# A minibinder against the capsule assembly protein Wzi

A tryptophan lay on a strand in the middle of the site, with phenylalanines and small polar side chains around it. It belonged to the target, capsule assembly protein Wzi from Candidatus Thermokryptus mobilis, and facing it was a helical minibinder of 82 residues. All structures were predicted, and all binding outcomes were computed from them rather than measured.

Target sequence: MVYADLSFYPVKNLNFYGEFLIDDWQVSRQTKGDLEPNEYGFIVGLRYADLFKFLNVFGSQIQIEYTQVRNRTYNVADNRGYQKYLRFRRPIGHRLGNNFQSFELWISQWLFPGGGYRNSLNLTLNYKFVERGEGGIEKPFDEPWMAPEVTVEKGYKEKFPYGVVETTHRFGLNVFYFYSKNFNINFELYFSTYRNYKNQLGERHREFSFRIWFFFNFDKWYR

Starting binder: SDEEYVQDMLDNGDVSPYTVLQALMDYVQEKMQEGDPDARDEAREILERAREYFEEHRDEMGENYEVVKEIVDNFEDYVERN

Modelled complex:
């Protein structure tokens, strides 16, 4: 298993980043066993800060991220390492496991009213597109390239993502209102649509999620 | 990772303070939800460094500095509460 990450800033406000993991890679094509599809994953993305700087508006950010994890990546006997990646949201140990690709976009802006007012507001819009195939890291390792009809001359080619593909569109809004450390509100709204829900052909599903919480402490107000 | 990003921004000095604030917010929210037994100590360290960073860039932020300072205070309270 080979792992690498990189990050660089071509200009002050722009960050390009990437993470790459290769779990298994076939260099030779001499036997049927060599036809095993490569097992890898990667994340590439960018962050661009202060999007409206030319208008003297600061505190905005765009982040775009593309993730791909091939089928059978992480399909080894040692599930302990996999659980660590999932639980801690590590860049390549993605919550979705393997056999998926995703695109995610965030646009955020801090709003500071000025003029003696002490409050502020953070608005974040999120969009996520996911194509998730069948299987996952807990499925038994299969070897379809070893089937009798497969030959070294013909090769083996596998659709990505493999199987019936679940397609998800998720739209999110987050609002953080900050008046003081003793009074602030966070509001989250998510709406998701699914096609081929849970990898069942033709199944459609929609989810709506609403979260609100606030911090409110009379003992520490200083106004 | 959000941790590596926020550390790079605090060390690099080439990014806007408001980008640092956004990265810090994302880091704190994600870190404290992970359930890592060391999360509090790690977040506390990052927040201390962030506090120093914002003080050093006080003139750049102008009147917004005081609001940002209170936002960092709020993040510290969140970390200590969890």
């Amino acid at each position: 298993m080979v792992y690498a990450d990189l990050s660089f800033y071509p200009v002050k406000n722009l960050n390009f980043y990437g993470e790459f993991l290769i779990d298994d890679w076939q260099v030779s094509r001499q036997t049927k066993g060599d036809l095993e599809p490569n097992e890898y994953g990667f994340i590439v993305g960018l962050r661009y800060a202060d999007l409206f700087k030319f208008l003297n508006v600061f505190g905005s950010q765009i982040q775009i991220e593309y993730t791909q994890v091939r089928n059978r990546t992480y399909n080894v006997a040692d599930n302990r390492g996999y659980q660590k990646y999932l639980r801690f949201r590590r860049p390549i140990g993605h919550r979705l496991g393997n056999n998926f690709q995703s695109f995610e976009l965030w646009i955020s802006q801090w709003l500071f009213p000025g003029g003696g007012y002490r409050n502020s507001l953070n608005l974040t819009l999120n969009y996520k597109f996911v194509e998730r195939g069948e299987g996952g890291i807990e499925k038994p390792f299969d070897e379809p390239w070893m089937a009798p009809e497969v030959t070294v001359e013909k090769g083996y080619k596998e659709k990505f993502p493999y199987g019936v593909v679940e397609t998800t569109h998720r739209f999110g809004l987050n609002v953080f209102y900050f008046y003081s450390k003793n009074f602030n509100i966070n509001f989250e709204l998510y709406f998701s649509t699914y096609r081929n829900y849970k990898n069942q052909l033709g199944e459609r599903h929609r989810e709506f999620s609403f979260r609100i919480w606030f911090f409110f402490n009379f003992d520490k107000w200083y106004r | 990772s959000d941790e590596e990003y926020v550390q790079d921004m605090l060390d690099n000095g080439d990014v806007s303070p408001y980008t640092v604030l956004q990265a810090l917010m994302d880091y704190v929210q994600e870190k404290m939800q992970e359930g890592d037994p060391d999360a509090r100590d790690e977040a506390r360290e990052i927040l201390e460094r962030a506090r120093e960073y914002f003080e050093e860039h006080r003139d750049e932020m102008g009147e917004n500095y005081e609001v940002v300072k209170e936002i960092v205070d709020n993040f510290e309270d969140y970390v200590e509460r969890n």

The binder's helix 2 crossed that tryptophan, target W110. Helix 4 lay along target F112 and F178, and helix 1 reached target Y9 and R47. Each design was made from, and compared with, the best sequence so far, called the parent sequence.

## Helix 2 and its neighbours

The first design made the change E34W in helix 2, where the glutamate only grazed target F88. For this binder, E34W was predicted to help binding, and it entered the parent sequence. The tryptophan rested against target R90 and H94, and helix 4 gained hydrogen bonds to the target backbone. In this setting, the broad ring probably covered surface that the glutamate had left unused.

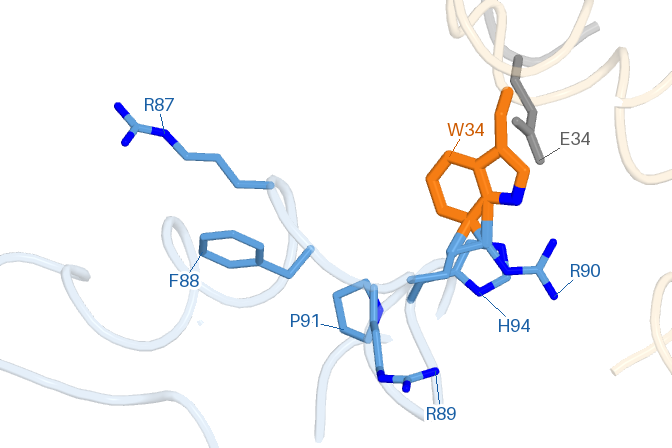
E34W near target R90 and H94, with the old side chain gray, the new one orange and the target's residues blue. Each close-up shows one of several predicted models, with close polar atoms joined by dashes; only those that persist from model to model count as bonds in the text.

Y18F and Q22E came together in helix 2. Binder Y18 had leaned on target F58 and F112, while binder Q22 lay against target S108 and hydrogen-bonded to target W110 and N122. The predicted effect on binding was a large decrease, with no reliable placement of the binder. Glutamate cannot donate hydrogen bonds as an amide does and is costly to bury, although the missing tyrosine hydroxyl may also have mattered.

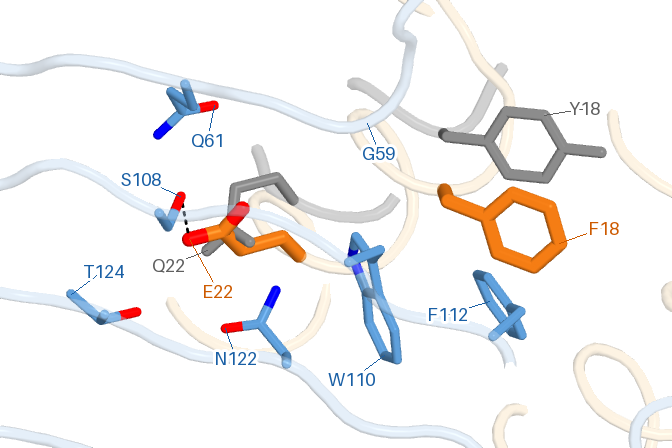
Y18F and Q22E among target S108, W110, F112 and N122.

Next were S16A, in the loop before helix 2, and A23G, within the helix. The serine had hydrogen-bonded to target D50 and touched target F58; the alanine only brushed target Q61. The variant showed poorer modelled binding. Binder A16 scarcely reached target D50, G23 held no contact, and the neighbouring binder loop lost packing. Removing the hydroxyl may have loosened that loop, or glycine may have destabilized the helix.

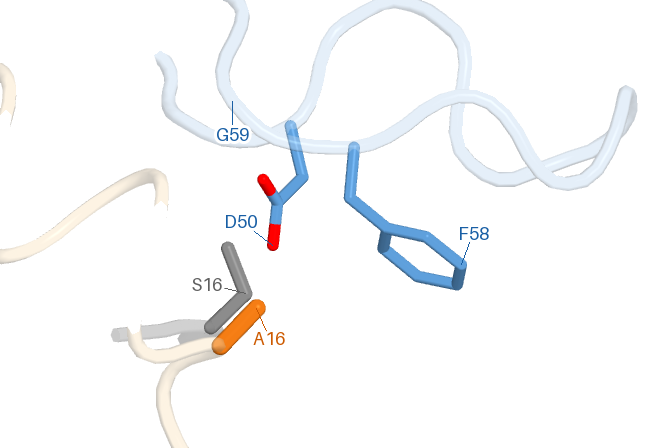
S16A beside target D50, F58 and G59.

D14T, in the same loop, was paired with Q22M. The aspartate had formed a salt bridge with target K12, and the glutamine had its hydrogen bonds to target W110 and N122. Against the target, this form was predicted to perform far worse than the parent sequence, and no convincing complex emerged. Methionine is close to glutamine in size but lacks its amide. Suspicion again fell on binder position 22, though neither design changed it alone.

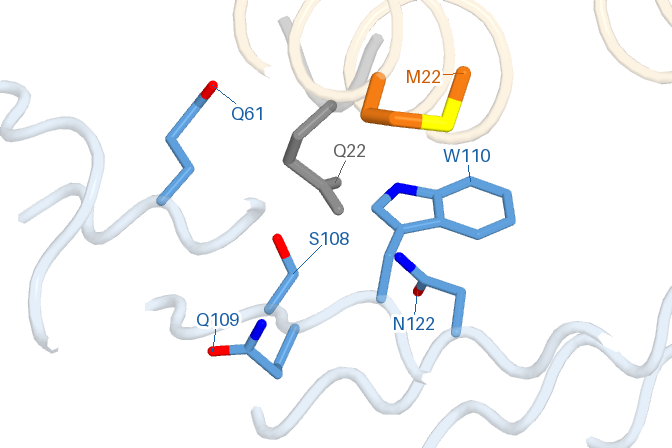
Q22M facing target Q61, S108, W110 and N122.

Another design combined D2E in helix 1 with T19E in helix 2. Binder D2 had paired with target R47, while the threonine sat on target A49 and hydrogen-bonded to target D50 and the nearby backbone. The changes left predicted binding about the same. The binder shifted: its E2 lost the salt bridge, its Y5 lost contacts, and its E19 found a hydrogen bond to target Y9. Gains and losses apparently cancelled.

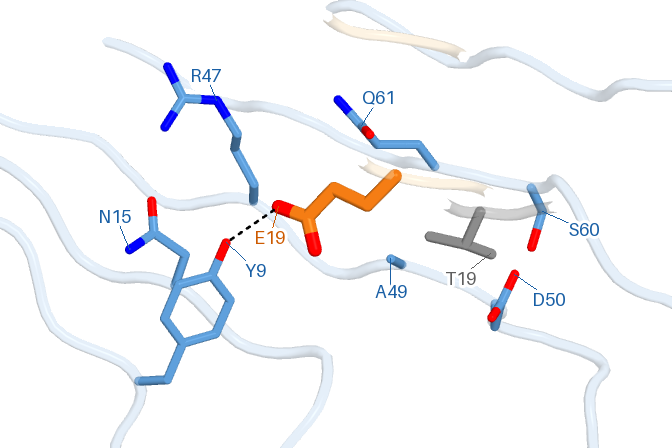
T19E near target Y9, A49 and D50.

W34D replaced the ring lying on target R90 and H94. The computed affinity trailed that of the parent sequence. The aspartate made no lasting contact, presumably being too short to make use of the nearby arginine, and tryptophan was retained.

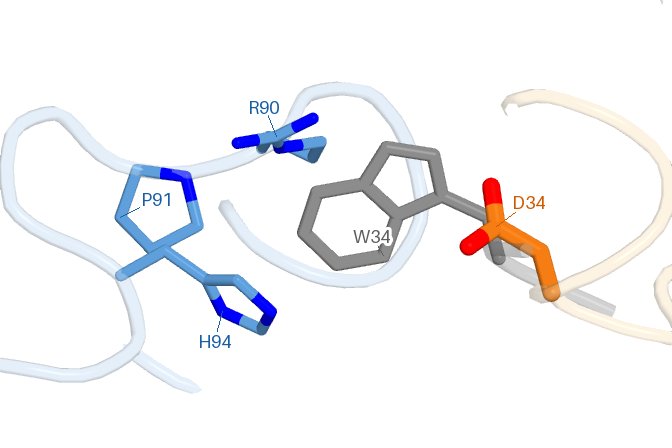
W34D beside target R90, P91 and H94.

E4T in helix 1 came with Y18D. The glutamate had sat near the like charge of target D5, and the tyrosine against target F58 and F112. For this binder, the pair was predicted to hinder binding severely. Binder T4 held no contact, D18 hydrogen-bonded to target Y117, and the binder moved so that other side chains met that tyrosine too. Losing the aromatic packing probably outweighed any relief of repulsion.

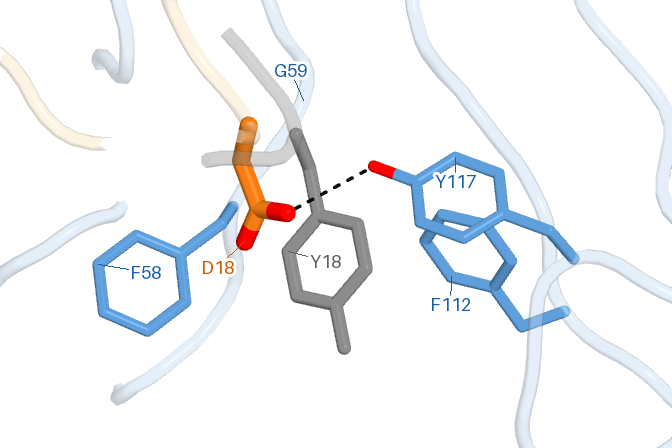
Y18D among target F58, F112 and Y117.

## Helix 4 and the aromatic patch

A23R in helix 2 was combined with V68G and I71R in helix 4. The alanine had skimmed target Q61, the valine touched target F112, and the isoleucine nestled among target W110, F112 and F178. The computed result was a steep fall in binding, with no trustworthy bound arrangement. Stripping away one hydrophobic side chain and charging another likely spoiled the fit to these rings, though the blame could not be divided among the three changes.

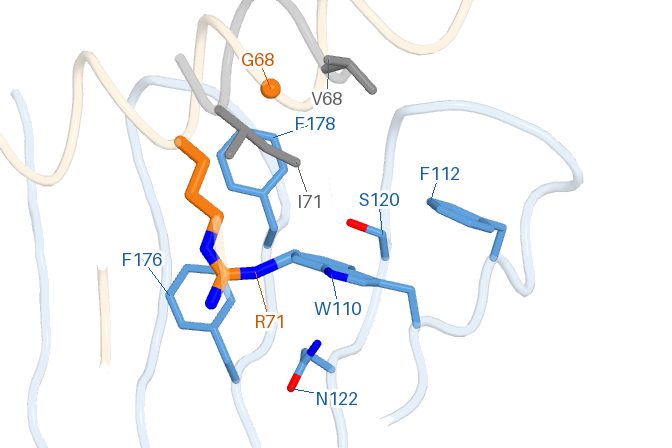
V68G and I71R against target W110, F112 and F178.

N64Y, made alone, replaced an asparagine resting on target F112. The variant showed poorer predicted binding. The tyrosine kept that contact and reached target G115 and G116, but the binder shifted and helix 1 lost contacts with target Y9, N15 and R47. The larger ring seemed to fit only at the expense of another part of the interface.

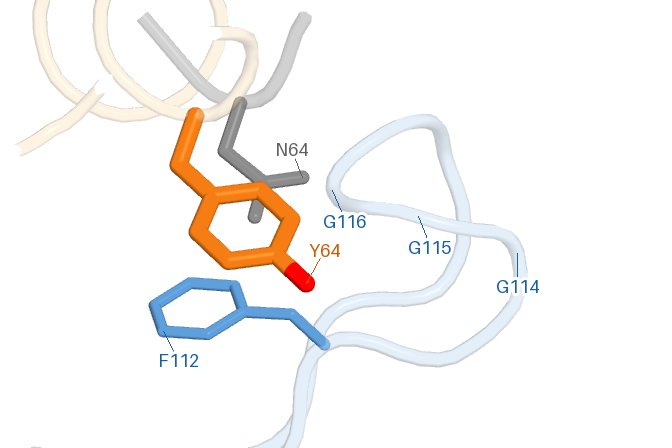
N64Y beside target F112, G115 and G116.

E70Y exchanged a glutamate that had formed a salt bridge with target R118, touched target F178 and hydrogen-bonded to the backbone of target K181. In the model, this form performed worse than the parent sequence. The tyrosine merely leaned on target K181, which suggested that this edge of the aromatic patch was better served by a carboxylate than by another ring.

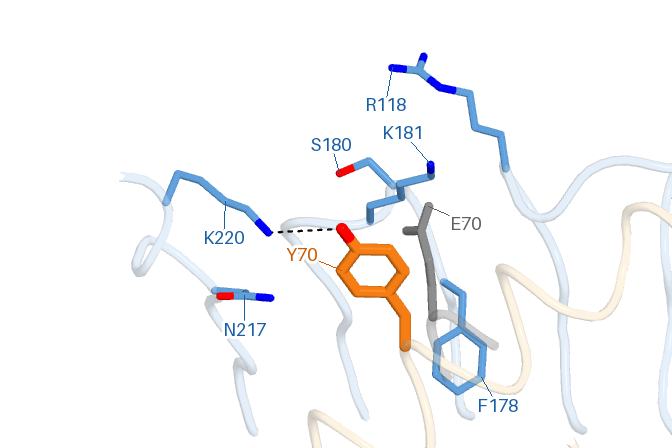
E70Y near target R118, F178 and K181.

E70K changed the same glutamate, together with L21E in helix 2, where the leucine had lain on target W110. The two greatly weakened predicted binding, and the binder's position became uncertain. Either could have been responsible, since one put a charge against the tryptophan and the other set a lysine near target R118.

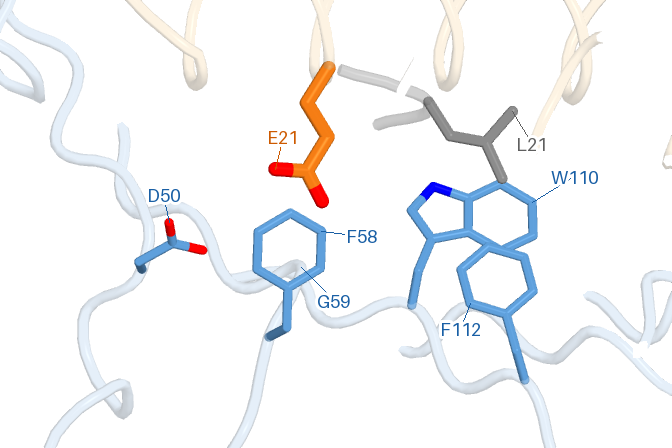
L21E among target F58, W110 and F112.

## Helix 1 and the surface around target Y9

M9N and N12R both lay in helix 1. The methionine had no persistent partner, and the asparagine only just reached target K12. The predicted affinity exceeded that of the parent sequence, and both changes were carried forward with E34W. Binder R12 stretched along target Y9 and K12 and hydrogen-bonded to the lysine's backbone, while binder N9 made no lasting contact. The arginine's reach was the likelier explanation, although it was never tested alone.

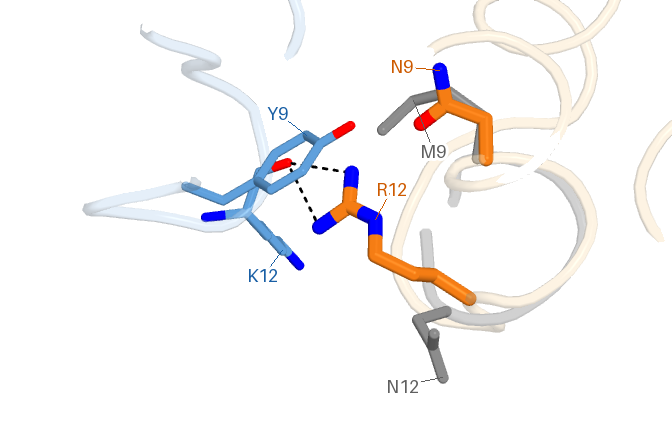
M9N and N12R near target Y9 and K12.

Y5Q, Q33A and E42Q were spread over the first three helices. The tyrosine had packed against target Y9, N15 and R47, the glutamine hydrogen-bonded to target R95, and the glutamate had no regular partner. For this binder, the combination was predicted to hinder binding badly. Binder Q5 held only target R47, A33 lost the hydrogen bond, and binder R12 let go of target K12. The tyrosine may have been seating helix 1, though the other changes could have added to the loss.

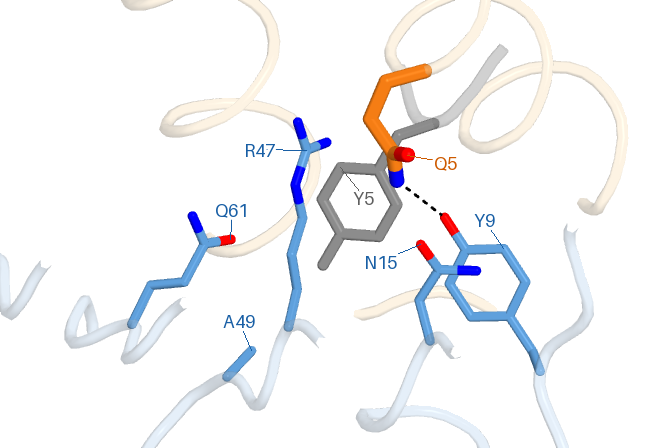
Y5Q among target Y9, N15 and R47.

T19Y replaced the helix 2 threonine that touched target A49 and hydrogen-bonded to target D50. The predicted effect was a decrease in binding. The ring reached target Y9, A49 and Q61, but the hydrogen bond disappeared and binder Y5 came off target Y9. The bulky newcomer probably competed with helix 1 for the same surface.

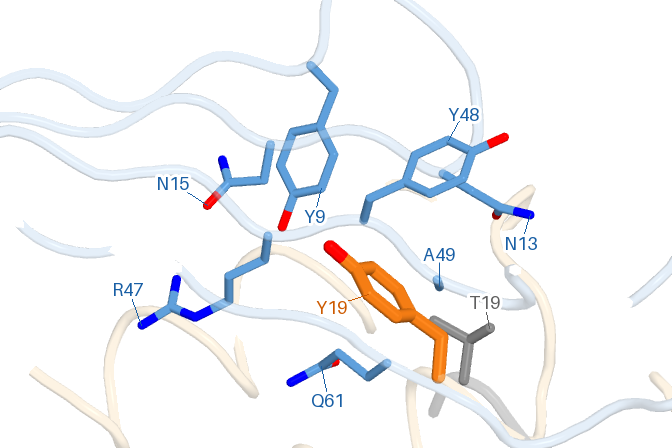
T19Y beside target Y9, A49 and Q61.

## The margins of the interface

E4L was paired with R81I at the end of helix 4. The glutamate had been close to target D5, and the arginine lay on target F215. The variant showed essentially unchanged modelled binding and was not kept. Binder L4 found no partner, while I81 still met target F215. Nonpolar contact apparently sufficed there, and removing the like charge brought no evident gain in this pairing.

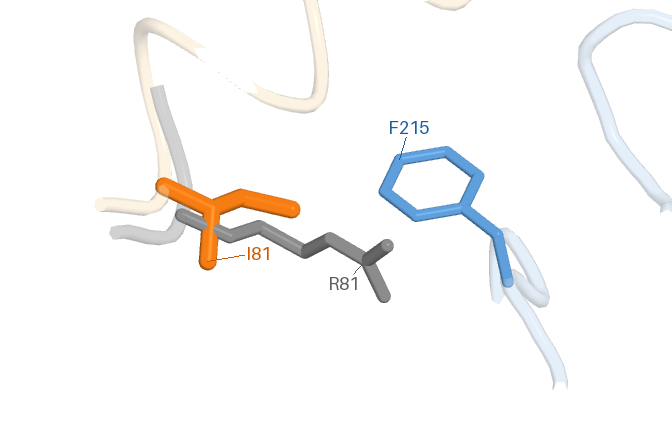
R81I against target F215.

W34E restored the original glutamate in place of the ring on target R90 and H94, while D36T altered a loop residue with no stable contact. This form was predicted to perform on a par with the parent sequence, which stayed as it was. Neither new side chain engaged the target. Given the earlier results at binder position 34, the contacts did not explain this well; the tryptophan's value may have depended on the surrounding sequence.

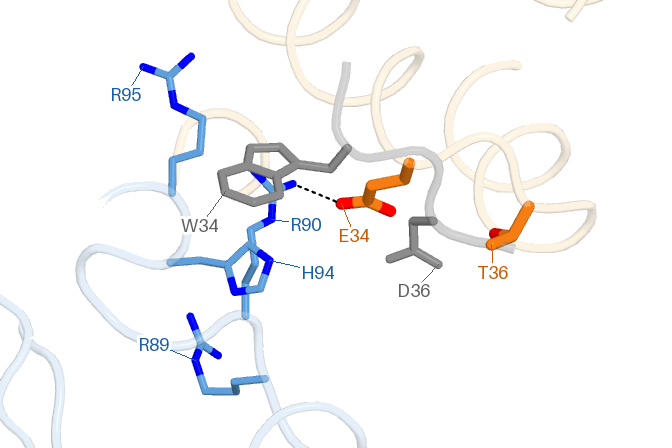
W34E and D36T near target R90, H94 and R95.

E4R, E70D and N74M spanned helices 1 and 4. In the parent sequence, binder E4 sat near target D5, binder E70 touched target F178 and hydrogen-bonded to the backbone of target K181, and binder N74 also touched target F178. Together the changes strengthened predicted binding, and all were kept. Binder R4 formed a salt bridge with target D5, binder D70 formed one with target R118, and the methionine spread across target F176, F178 and F215. Charge pairing and fuller hydrophobic cover were both plausible contributors, but no change was isolated.

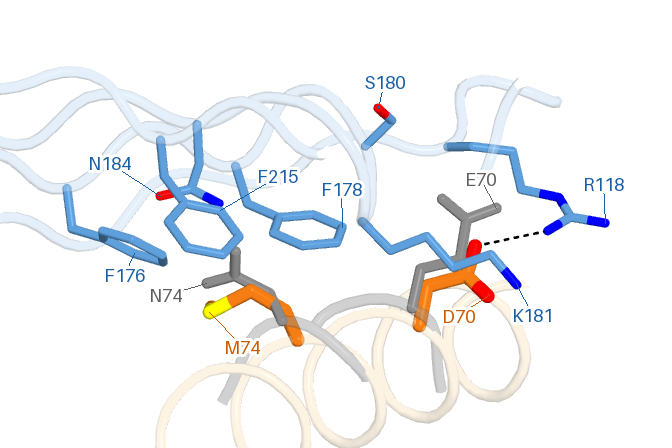
E70D and N74M among target R118, F176, F178 and F215.

## The whole interface

The best design overall carried E4R, M9N, N12R, E34W, E70D and N74M. It was predicted to bind far better than the starting binder, and its interface was modelled with confidence.

Final binder: SDERYVQDNLDRGDVSPYTVLQALMDYVQEKMQWGDPDARDEAREILERAREYFEEHRDEMGENYEVVKDIVDMFEDYVERN

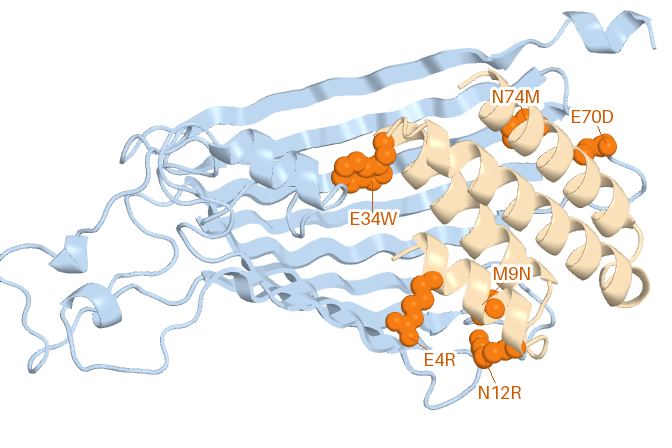
The final complex, with the target pale blue, the binder pale orange and the side chains that differ from the start as orange spheres.

The predictions favored hydrophobic cover for target W110 and the surrounding phenylalanines: a ring at binder position 18 and nonpolar side chains at 21, 25, 67, 68, 71 and 74. Alongside these they favored a glutamine at binder position 22, small hydroxyl residues at 16 and 19 facing target D50, and a tyrosine at 5 against target Y9. Toward the margins, the preferred binder had arginines at 4 and 12, an acid at 70 and, less consistently, a tryptophan at 34. Many of these preferences rested on combined changes or on contacts alone.

The models disfavored designs that put charges at binder positions 18, 21, 22 or 71, or that traded away the acid at 70. They also disfavored tyrosine at 19 or 64, where new local contacts came at the cost of those made by helix 1.